# Reshaping a minibinder for a Chromobacterium solute-binding protein

Our target is a solute-binding protein family 3/N-terminal domain-containing protein from Chromobacterium, or possibly one domain of it.

Target sequence: MTALSAHGANESTLRCAPSGALYDYRWALLKLALDHTRPTGSPYRIDQVDSSRTTQSRLMAMMQAGALDVMALPPNPEREAHMRPIRVDILRGMLGYRVLLIRKSDAAWFQRLQPVDLKSKIKLGFNSQWADLAILQANGFQVVASPGYEGLFAMLDARRFDAFPRGLNEFSKELTQYGSRYPELAVDKTYAFFTPYPVYFWVRRGNEALARQIENGLNLALRDGSFKKLFIQYHQQEISLLKRENHRVLFLNNPMLPRQGADQDYSWWLPKSVKIERLP

Starting minibinder, 92 residues: SEKEERKARLKGFMKTLKKLMKEAGVDPDDVEDEDDDDSSSSEYDQDEGEGQAASLLAYLKEVKTLSPLARRQLLQNVLRIVRREQRLVAAE

Modelled complex:
């Protein structure tokens, strides 16, 4: 007999991935959700598994083998087939917002372009191995793809392409790191992209007890406002940036999703003045 | 085994992909493989592998509004993804 009794004298451990500072919010939200649903006196902790050199396919194998308890990742058909999602978008759509790094000298050109002209007149640059390349291509953009991440900033500066789409949590760090080398680079003030890009918690298929605890906890945190409070606490800088910018936001279909999230509420982070426009 | 099931699915993806590439006028032998870049470690930078290939092939079968250029670029991208997954499975 092993049970351990997972009685209240022993602390349960939930092993979670991915790890790193970019994911701290996801695990803070998991803790918030579980604090709403676990019995009083049932201690636990969340351990982030080092995932810095582990593919997402290997992380899924670890979960199936019992070495990983919770993942926080976007859906795809492989994850849908092998794991149990908790279908609450923990980033509330914000992961799908992309700004465009451009050359400062081209800002007026972008301002004069109409959305119908973007696919024919603008070349995007992107890494040839990144998942979002396919999203850009599926929406009809011309993309100059390169395997060299750092080289993409040099290529933008050298006019090899016209815009490099980057996430809200990425571009500030990149401008800080590369901006002195490439002082011409800036964020375009005219256009941004939005694509549906939900992030769910995932547990091992068959672990309905944990799945329901997380789901019920998220719903309780939503109802009592603590979910929104935590979201804003972690994403203040991104939300403040979006209030200062007045982008025309163009919708890109995400071919990885069976449905595009047409009815989602983005009001926690997207200013009311911003409309998401269809890409012609 | 799981390894053999993955090999079979990837082989099927390759057959579907080659058919679509032939219809689009793309020769798979003209598409170069690329080396991985170890510096690509962000939420937007993750390689999603076999699931991504499956989704993109389904999309390419149904999409009606892609320009010929965009379709060819996407097919080349999917080919690189499938080849990389086949190499990973073979190395296990």
């Amino acid at each position: 007999m092993t049970a351990l009794s997972a009685h209240g004298a022993n602390e349960s451990t939930l092993r979670c991935a991915p790890s790193g500072a970019l994911y701290d919010y996801r695990w803070a939200l998991l803790k918030l959700a579980l604090d709403h649903t676990r019995p009083t006196g049932s201690p636990y902790r969340i351990d982030q598994v080092d995932s810095s050199r582990t593919t997402q396919s290997r992380l899924m194998a670890m979960m199936q083998a019992g070495a990983l308890d919770v993942m926080a990742l976007p859906p795809n058909p492989e994850r849908e087939a092998h794991m149990r999602p908790i279908r609450v978008d923990i980033l509330r759509g914000m992961l799908g917002y992309r700004v465009l790094l451009i050359r400062k000298s081209d800002a007026a050109w972008f301002q004069r372009l109409q959305p119908v002209d973007l696919k024919s007149k603008i070349k995007l640059g992107f890494n040839s191995q990144w998942a979002d390349l396919a999203i850009l291509q599926a929406n009809g953009f011309q993309v100059v793809a390169s395997p060299g991440y750092e080289g993409l900033f040099a290529m933008l500066d050298a006019r090899r392409f016209d815009a490099f789409p980057r996430g809200l949590n990425e571009f500030s760090k990149e401008l800080t790191q590369y901006g002195s080398r490439y002082p011409e680079l800036a964020v375009d003030k005219t256009y941004a992209f939005f694509t549906p890009y939900p992030v769910y918690f995932w547990v091992r298929r068959g672990n309905e007890a944990l799945a329901r605890q997380i789901e019920n906890g998220l719903n309780l945190a939503l109802r009592d406002g603590s979910f929104k409070k935590l979201f804003i606490q972690y994403h203040q800088q991104e939300i403040s940036l979006l209030k200062r910018e007045n982008h025309r936001v163009l919708f890109l279909n995400n071919p990885m999703l069976p449905r595009q999230g047409a009815d989602q509420d983005y009001s926690w982070w997207l200013p009311k003045s911003v409309k998401i426009e269809r890409l012609p | 085994s799981e390894k053999e099931e993955r090999k079979a699915r990837l082989k099927g993806f390759m057959k579907t992909l080659k058919k679509l590439m032939k219809e689009a006028g793309v020769d798979p032998d003209d598409v170069e493989d690329e080396d991985d870049d170890d510096s690509s470690s962000s939420e937007y930078d993750q390689d999603e592998g076999e699931g991504q290939a499956a989704s993109l092939l389904a999309y390419l079968k149904e999409v009606k509004t892609l320009s010929p250029l965009a379709r060819r670029q996407l097919l080349q991208n999917v080919l690189r993804i499938v080849r990389r997954e086949q190499r990973l499975v073979a190395a296990e």

The site on the target includes a loop carrying S128, Q129 and W130, the helix from A131 to N139, a nonpolar patch at P255 and M256, and charged residues such as R98 and E170.

Every complex here is modeled, and every binding outcome is predicted from those models rather than measured. Each variant carries substitutions in the binder and is compared with the template, the best design so far.

## D to T at position 35, E to Q at 43, Q to V at 73

Q: Would these substitutions hurt how the binder sticks to the target?

A: Yes, they are predicted to hurt badly. In the template, D35 hydrogen-bonds through its backbone to target Q129, while E43 and Q73 only graze the target. The variant cannot be placed reliably, so its contacts offer no explanation.

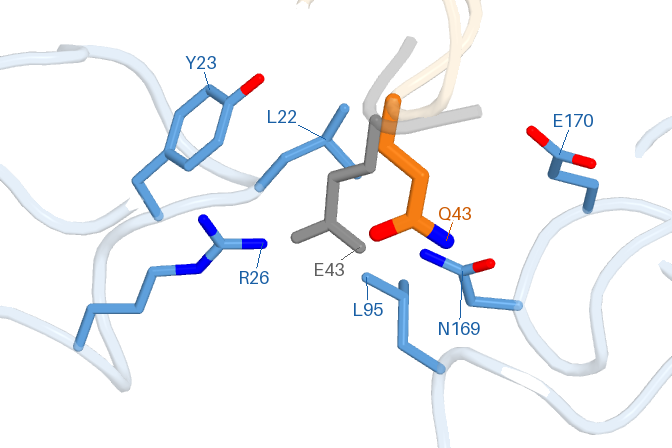
E to Q at position 43, old side chain gray and new orange, with target residues including L22, Y23 and E170 in blue. Throughout, dashed lines are the polar contacts of just the one model drawn; only those that persist from model to model count as bonds in the text.

## E to N at position 2, D to T at 35, S to V at 39

Q: Is this variant an improvement or a regression?

A: Neither; predicted binding is about on par. Binder position 2 has no lasting contact, and 39 makes only glancing ones. Threonine 35 keeps the backbone bond to target Q129, which suggests that the previous loss involved position 43 or 73.

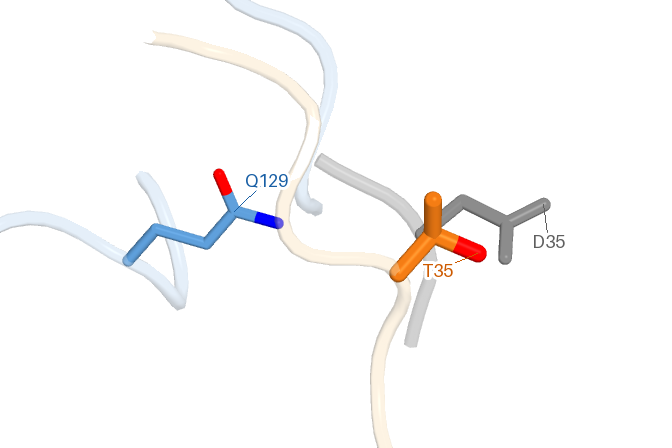
D to T at position 35, with target Q129.

## S to Y at position 42, E to D at 48, L to F at 74

Q: What is the verdict on this trio?

A: Detrimental, by prediction. The template's S42 hydrogen-bonds to target E170, its L74 rests against target A134, Q137 and A138, and its E48 hardly engages. Aromatic rings may be too bulky at 42 or 74, but the variant's pose is too uncertain to tell.

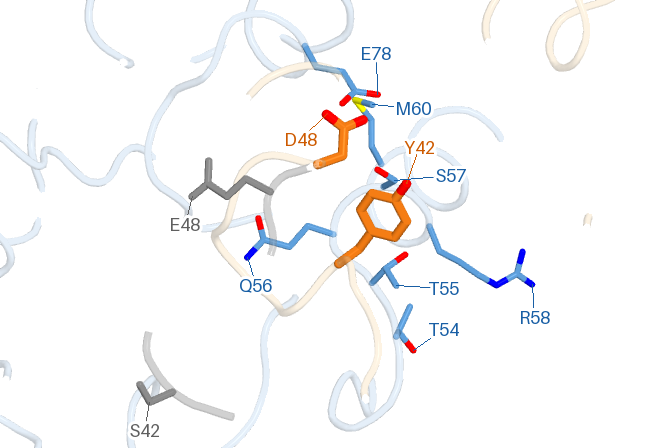
E to D at position 48 and S to Y at 42, laid onto the template's pose, with target T55, Q56 and E78.

## D to G at position 45, Q to M at 52, N to Y at 77

Q: Were the binder to carry these, how would it fare?

A: Likely worse than the template, and no dependable pose emerges. Binder D45 only brushes target W130, but the amides of binder Q52 and N77 hydrogen-bond to the target's A131 backbone and Q137, respectively. Removing those amides is a plausible cost.

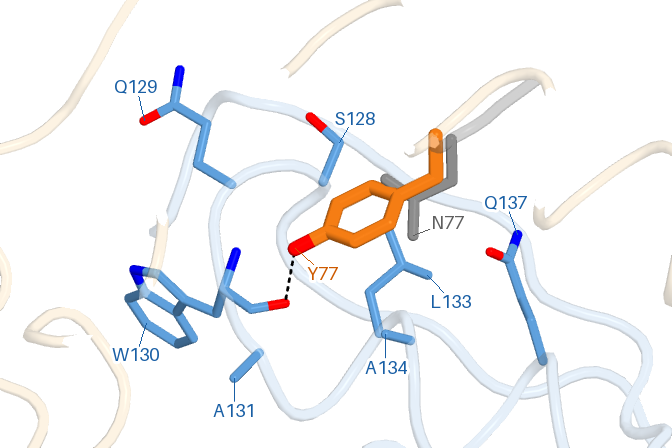
N to Y at position 77, with target L133, A134 and Q137.

## S to G at position 55, A to K at 70, L to V at 74

Q: What happens to binding with these substitutions?

A: It is predicted to deteriorate sharply, leaving the binder's placement unclear. All three original residues pack against the target from helices, including S55 against target P77 and M256, and A70 against target G140. Glycine may loosen a helix, lysine may crowd, and valine may fall short; we cannot separate these effects.

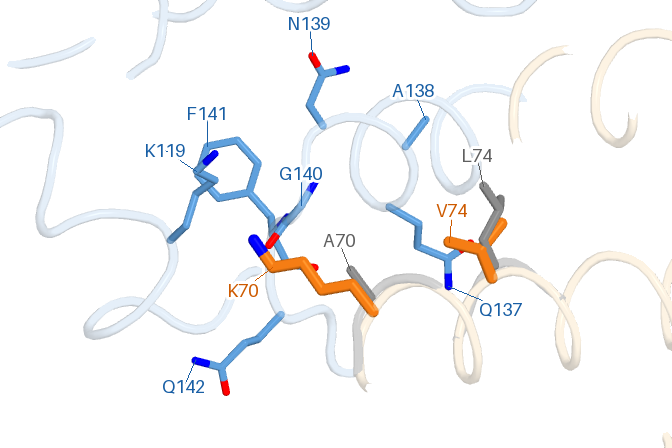
L to V at position 74 and A to K at 70, laid onto the template's pose, with target Q137, A138 and G140.

## D to Y at position 47, S to A at 55, A to R at 58

Q: Would this variant be preferred over the template?

A: Yes, it is predicted to bind better, and it becomes the template. Where aspartate 47 skimmed target Q56, tyrosine lies against target Q129. Alanine 55 still meets target P77 and M256, and position 58 stays disengaged. The ring's larger surface and alanine's preference for helices could both contribute.

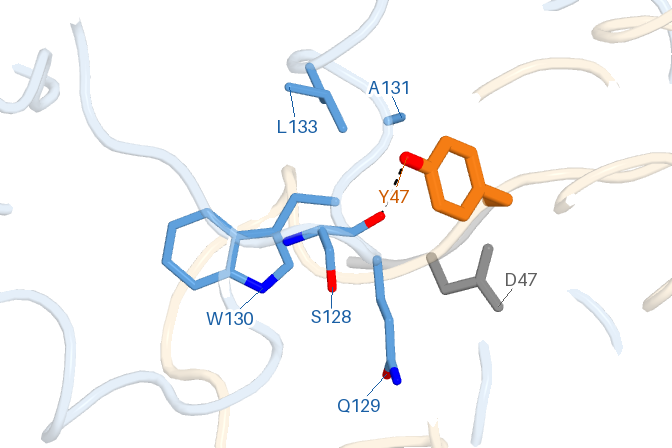
D to Y at position 47, with target Q129, W130 and A131.

## D to N at position 45

Q: Would trading this acid for an amide hurt binding?

A: No, it is expected to help, and we carry it forward. Asparagine stays against target W130 and adds hydrogen bonds with target Q56 and the A131 backbone. Its neighbors shift too: binder Q46 gains target R26 and Y197, binder Y47 moves from target Q129 to P74, and binder E48 loses a salt bridge to target R79. The benefit may come from this resettling of the loop.

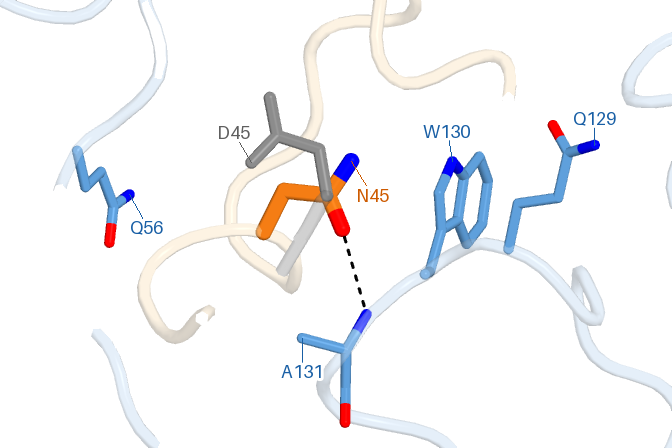
D to N at position 45, with target Q56, W130 and A131.

## D to E at position 37, S to P at 40, Y to S at 44

Q: Do these make an improvement or a regression?

A: A large predicted improvement, and all three enter the template. Glutamate 37 gains a backbone bond to target Q129 and contact with target P147, while proline 40 settles against target Y149. Serine 44 gives up tyrosine's bond to target R98, but meets target W130 and pairs backbone to backbone with target A131 as well as D132. A smaller residue may let the loop lie closer, and proline may steady it, though neither is tested alone.

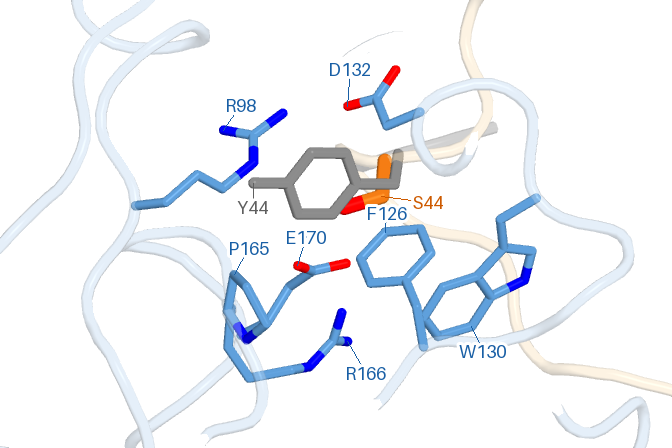
Y to S at position 44, with target R98, F126, W130 and D132.

## D to E at position 35

Q: What is the verdict on a longer acid here?

A: Neutral, by prediction, so D35 stays. The backbone bond to target Q129 fades to a light touch, suggesting that this template can spare it.

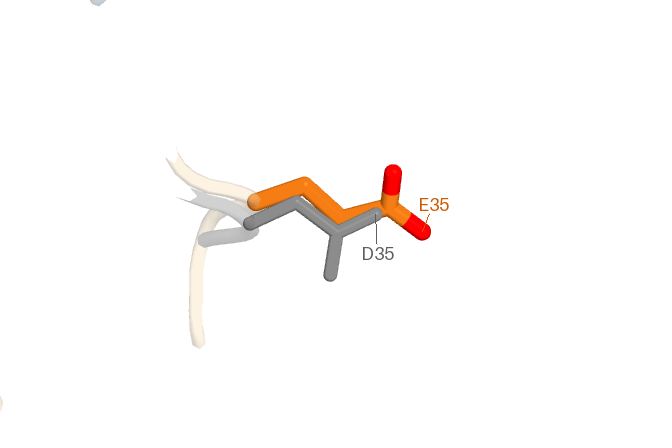
D to E at position 35, with no target residue near enough to draw.

## S to P at position 41, N to D at 45, Y to Q at 47

Q: How would a binder with these substitutions fare?

A: Likely on par with the template, which we keep. Proline 41 eases off target L22, and aspartate 45 preserves asparagine's contacts, so the amide appears dispensable in this setting. Glutamine 47 trades much of the ring's packing for hydrogen bonds to target P75, N76 and R79, perhaps an even exchange.

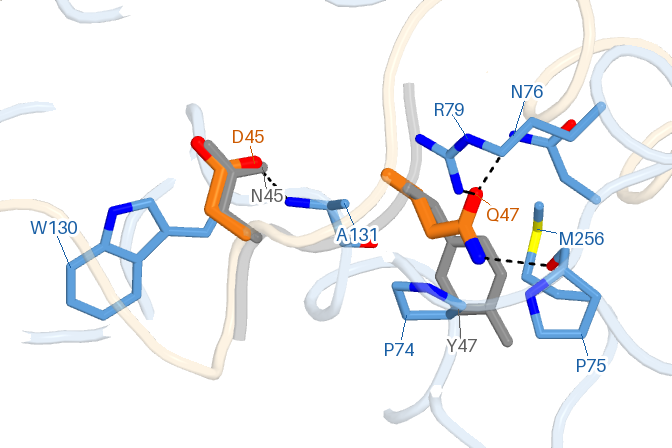
Y to Q at position 47 and N to D at 45, with target N76, R79, W130 and A131.

## Y to L at position 59

Q: What happens to binding when leucine replaces this tyrosine?

A: It is predicted to fall steeply. Leucine still touches target A138 and P255, but has no hydroxyl to bond with the A138 backbone. Binder E37, S44 and Q52 also lose hydrogen bonds, so the tyrosine may help hold the wider interface in register.

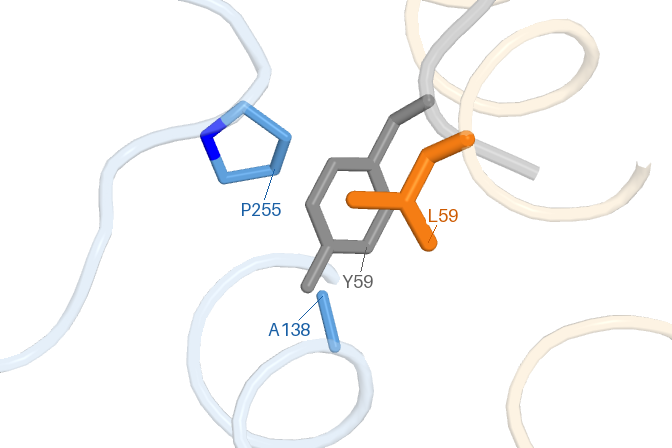
Y to L at position 59, with target A138 and P255.

## S to I at position 41, S to H at 42, L to Q at 74

Q: Would we prefer this variant for engaging the target?

A: No, the template is predicted to bind far better. Its two serines fit against target L22, W130 and E170, and its L74 covers target A134 and A138. Bulk in the loop or a polar group over those alanines could be costly, but we have no trustworthy pose to check.

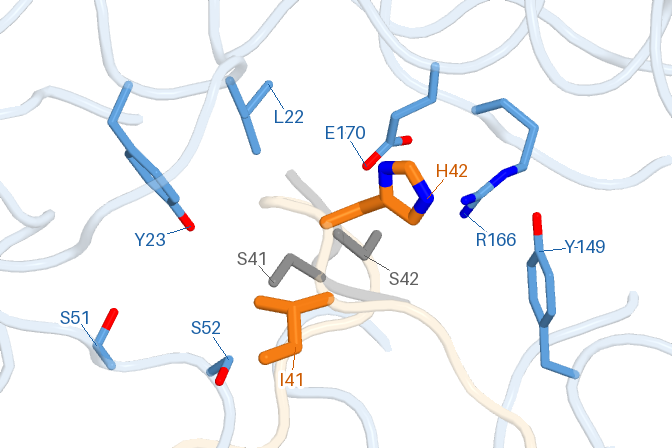
S to H at position 42 and S to I at 41, with target L22, Y149 and E170.

## E to N at position 2, Q to M at 52, L to Y at 74

Q: Would this combination hurt the binder's hold?

A: Yes, severely, the prediction says. Position 2 remains uninvolved. Methionine 52 keeps glutamine's packing but loses its bond to the target's A131 backbone. Tyrosine 74 loses contact with target A134, and binder Y59 no longer bonds to target A138. Either interface substitution could be responsible.

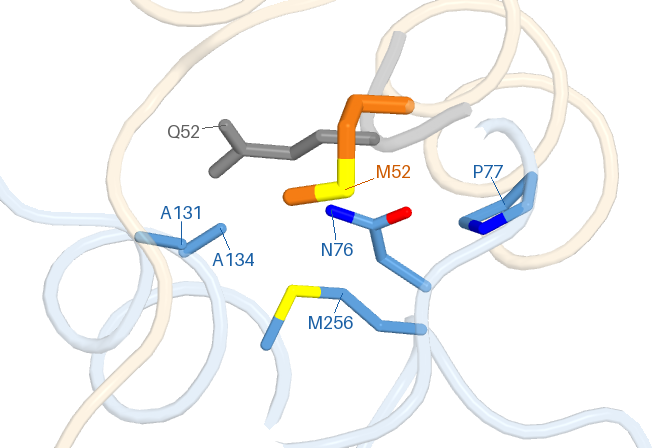
Q to M at position 52, with target A131 and M256.

## E to T at position 85

Q: And the verdict on threonine here?

A: Predicted to be neutral, leaving the template unchanged. Glutamate scarcely reaches target S57 and threonine makes no stable contact, so there seems little to lose.

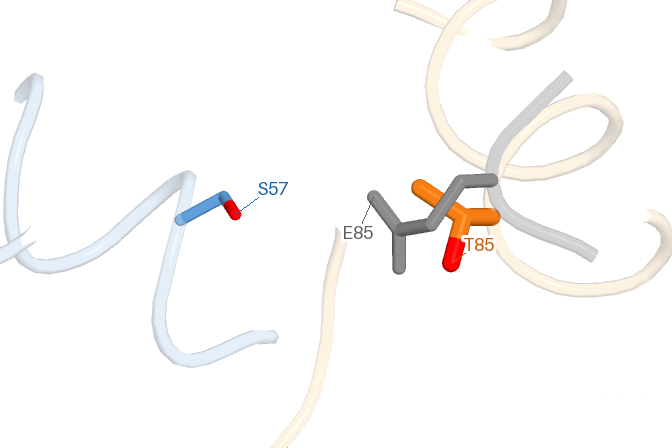
E to T at position 85, with target S57.

## P to G at position 40, E to I at 43, Q to W at 46

Q: Were the binder to carry this set, how would it compare?

A: Likely far worse. Glycine 40 largely lets go of target Y149. Isoleucine 43 loses glutamate's hydrogen bonds to target R98, L168 and N169. Tryptophan 46 finds target P18 and L73 but forfeits bonds to target Y23, R26 and R79. The new nonpolar surface apparently cannot repay these combined losses.

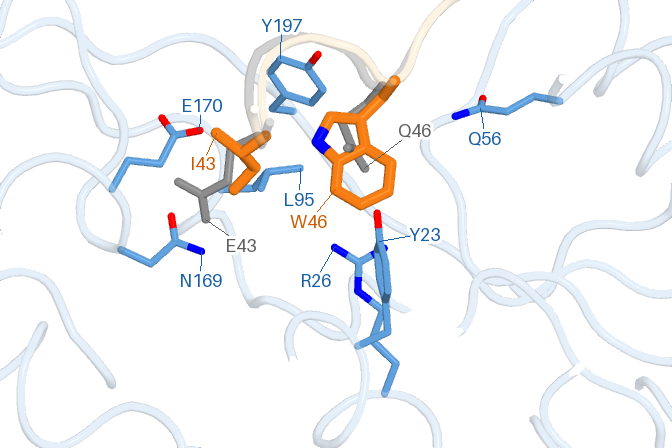
Q to W at position 46 and E to I at 43, with target Y23, R26, N169 and E170.

## What does this target want?

The best design carries seven substitutions, giving E37, P40, S44, N45, Y47, A55 and R58. It is predicted to bind far better than the start, with a confidently modeled interface.

Final sequence: SEKEERKARLKGFMKTLKKLMKEAGVDPDDVEDEDDEDSPSSESNQYEGEGQAAALLRYLKEVKTLSPLARRQLLQNVLRIVRREQRLVAAE

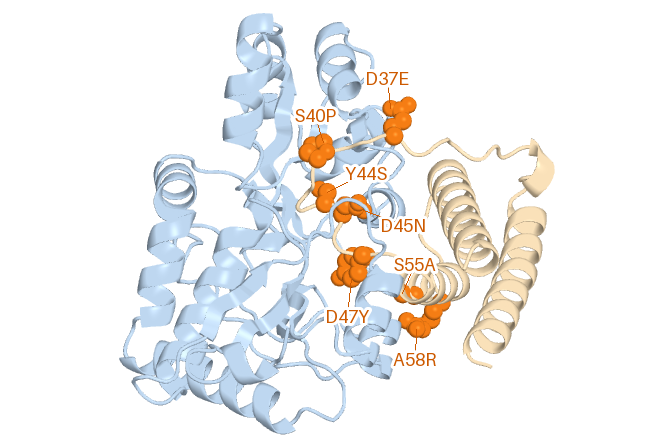
The final complex, target pale blue and binder pale orange, with side chains that differ from the start as orange spheres.

The predictions favor a binder loop rich in hydrogen bonds: small serines at 42 and 44, glutamate at 43, and amides at 45 and 46, supported by packing from E37, P40 and Y47. Only N45 shows its benefit in isolation, and aspartate there does about as well alongside P41 and Q47.

On the binder's helices, they favor tyrosine at 59 and glutamine at 52, each able to pack while bonding to target backbone, with small residues at 55 and 70 and leucine at 74. Positions 2, 35 and 85 appear tolerant.

The clearest thing they advise against is leucine at 59. They also disfavor bulk at 42, methionine at 52, nonpolar replacements at 43 and 46, and every replacement tried for L74, though these warnings all rest on variants with several substitutions.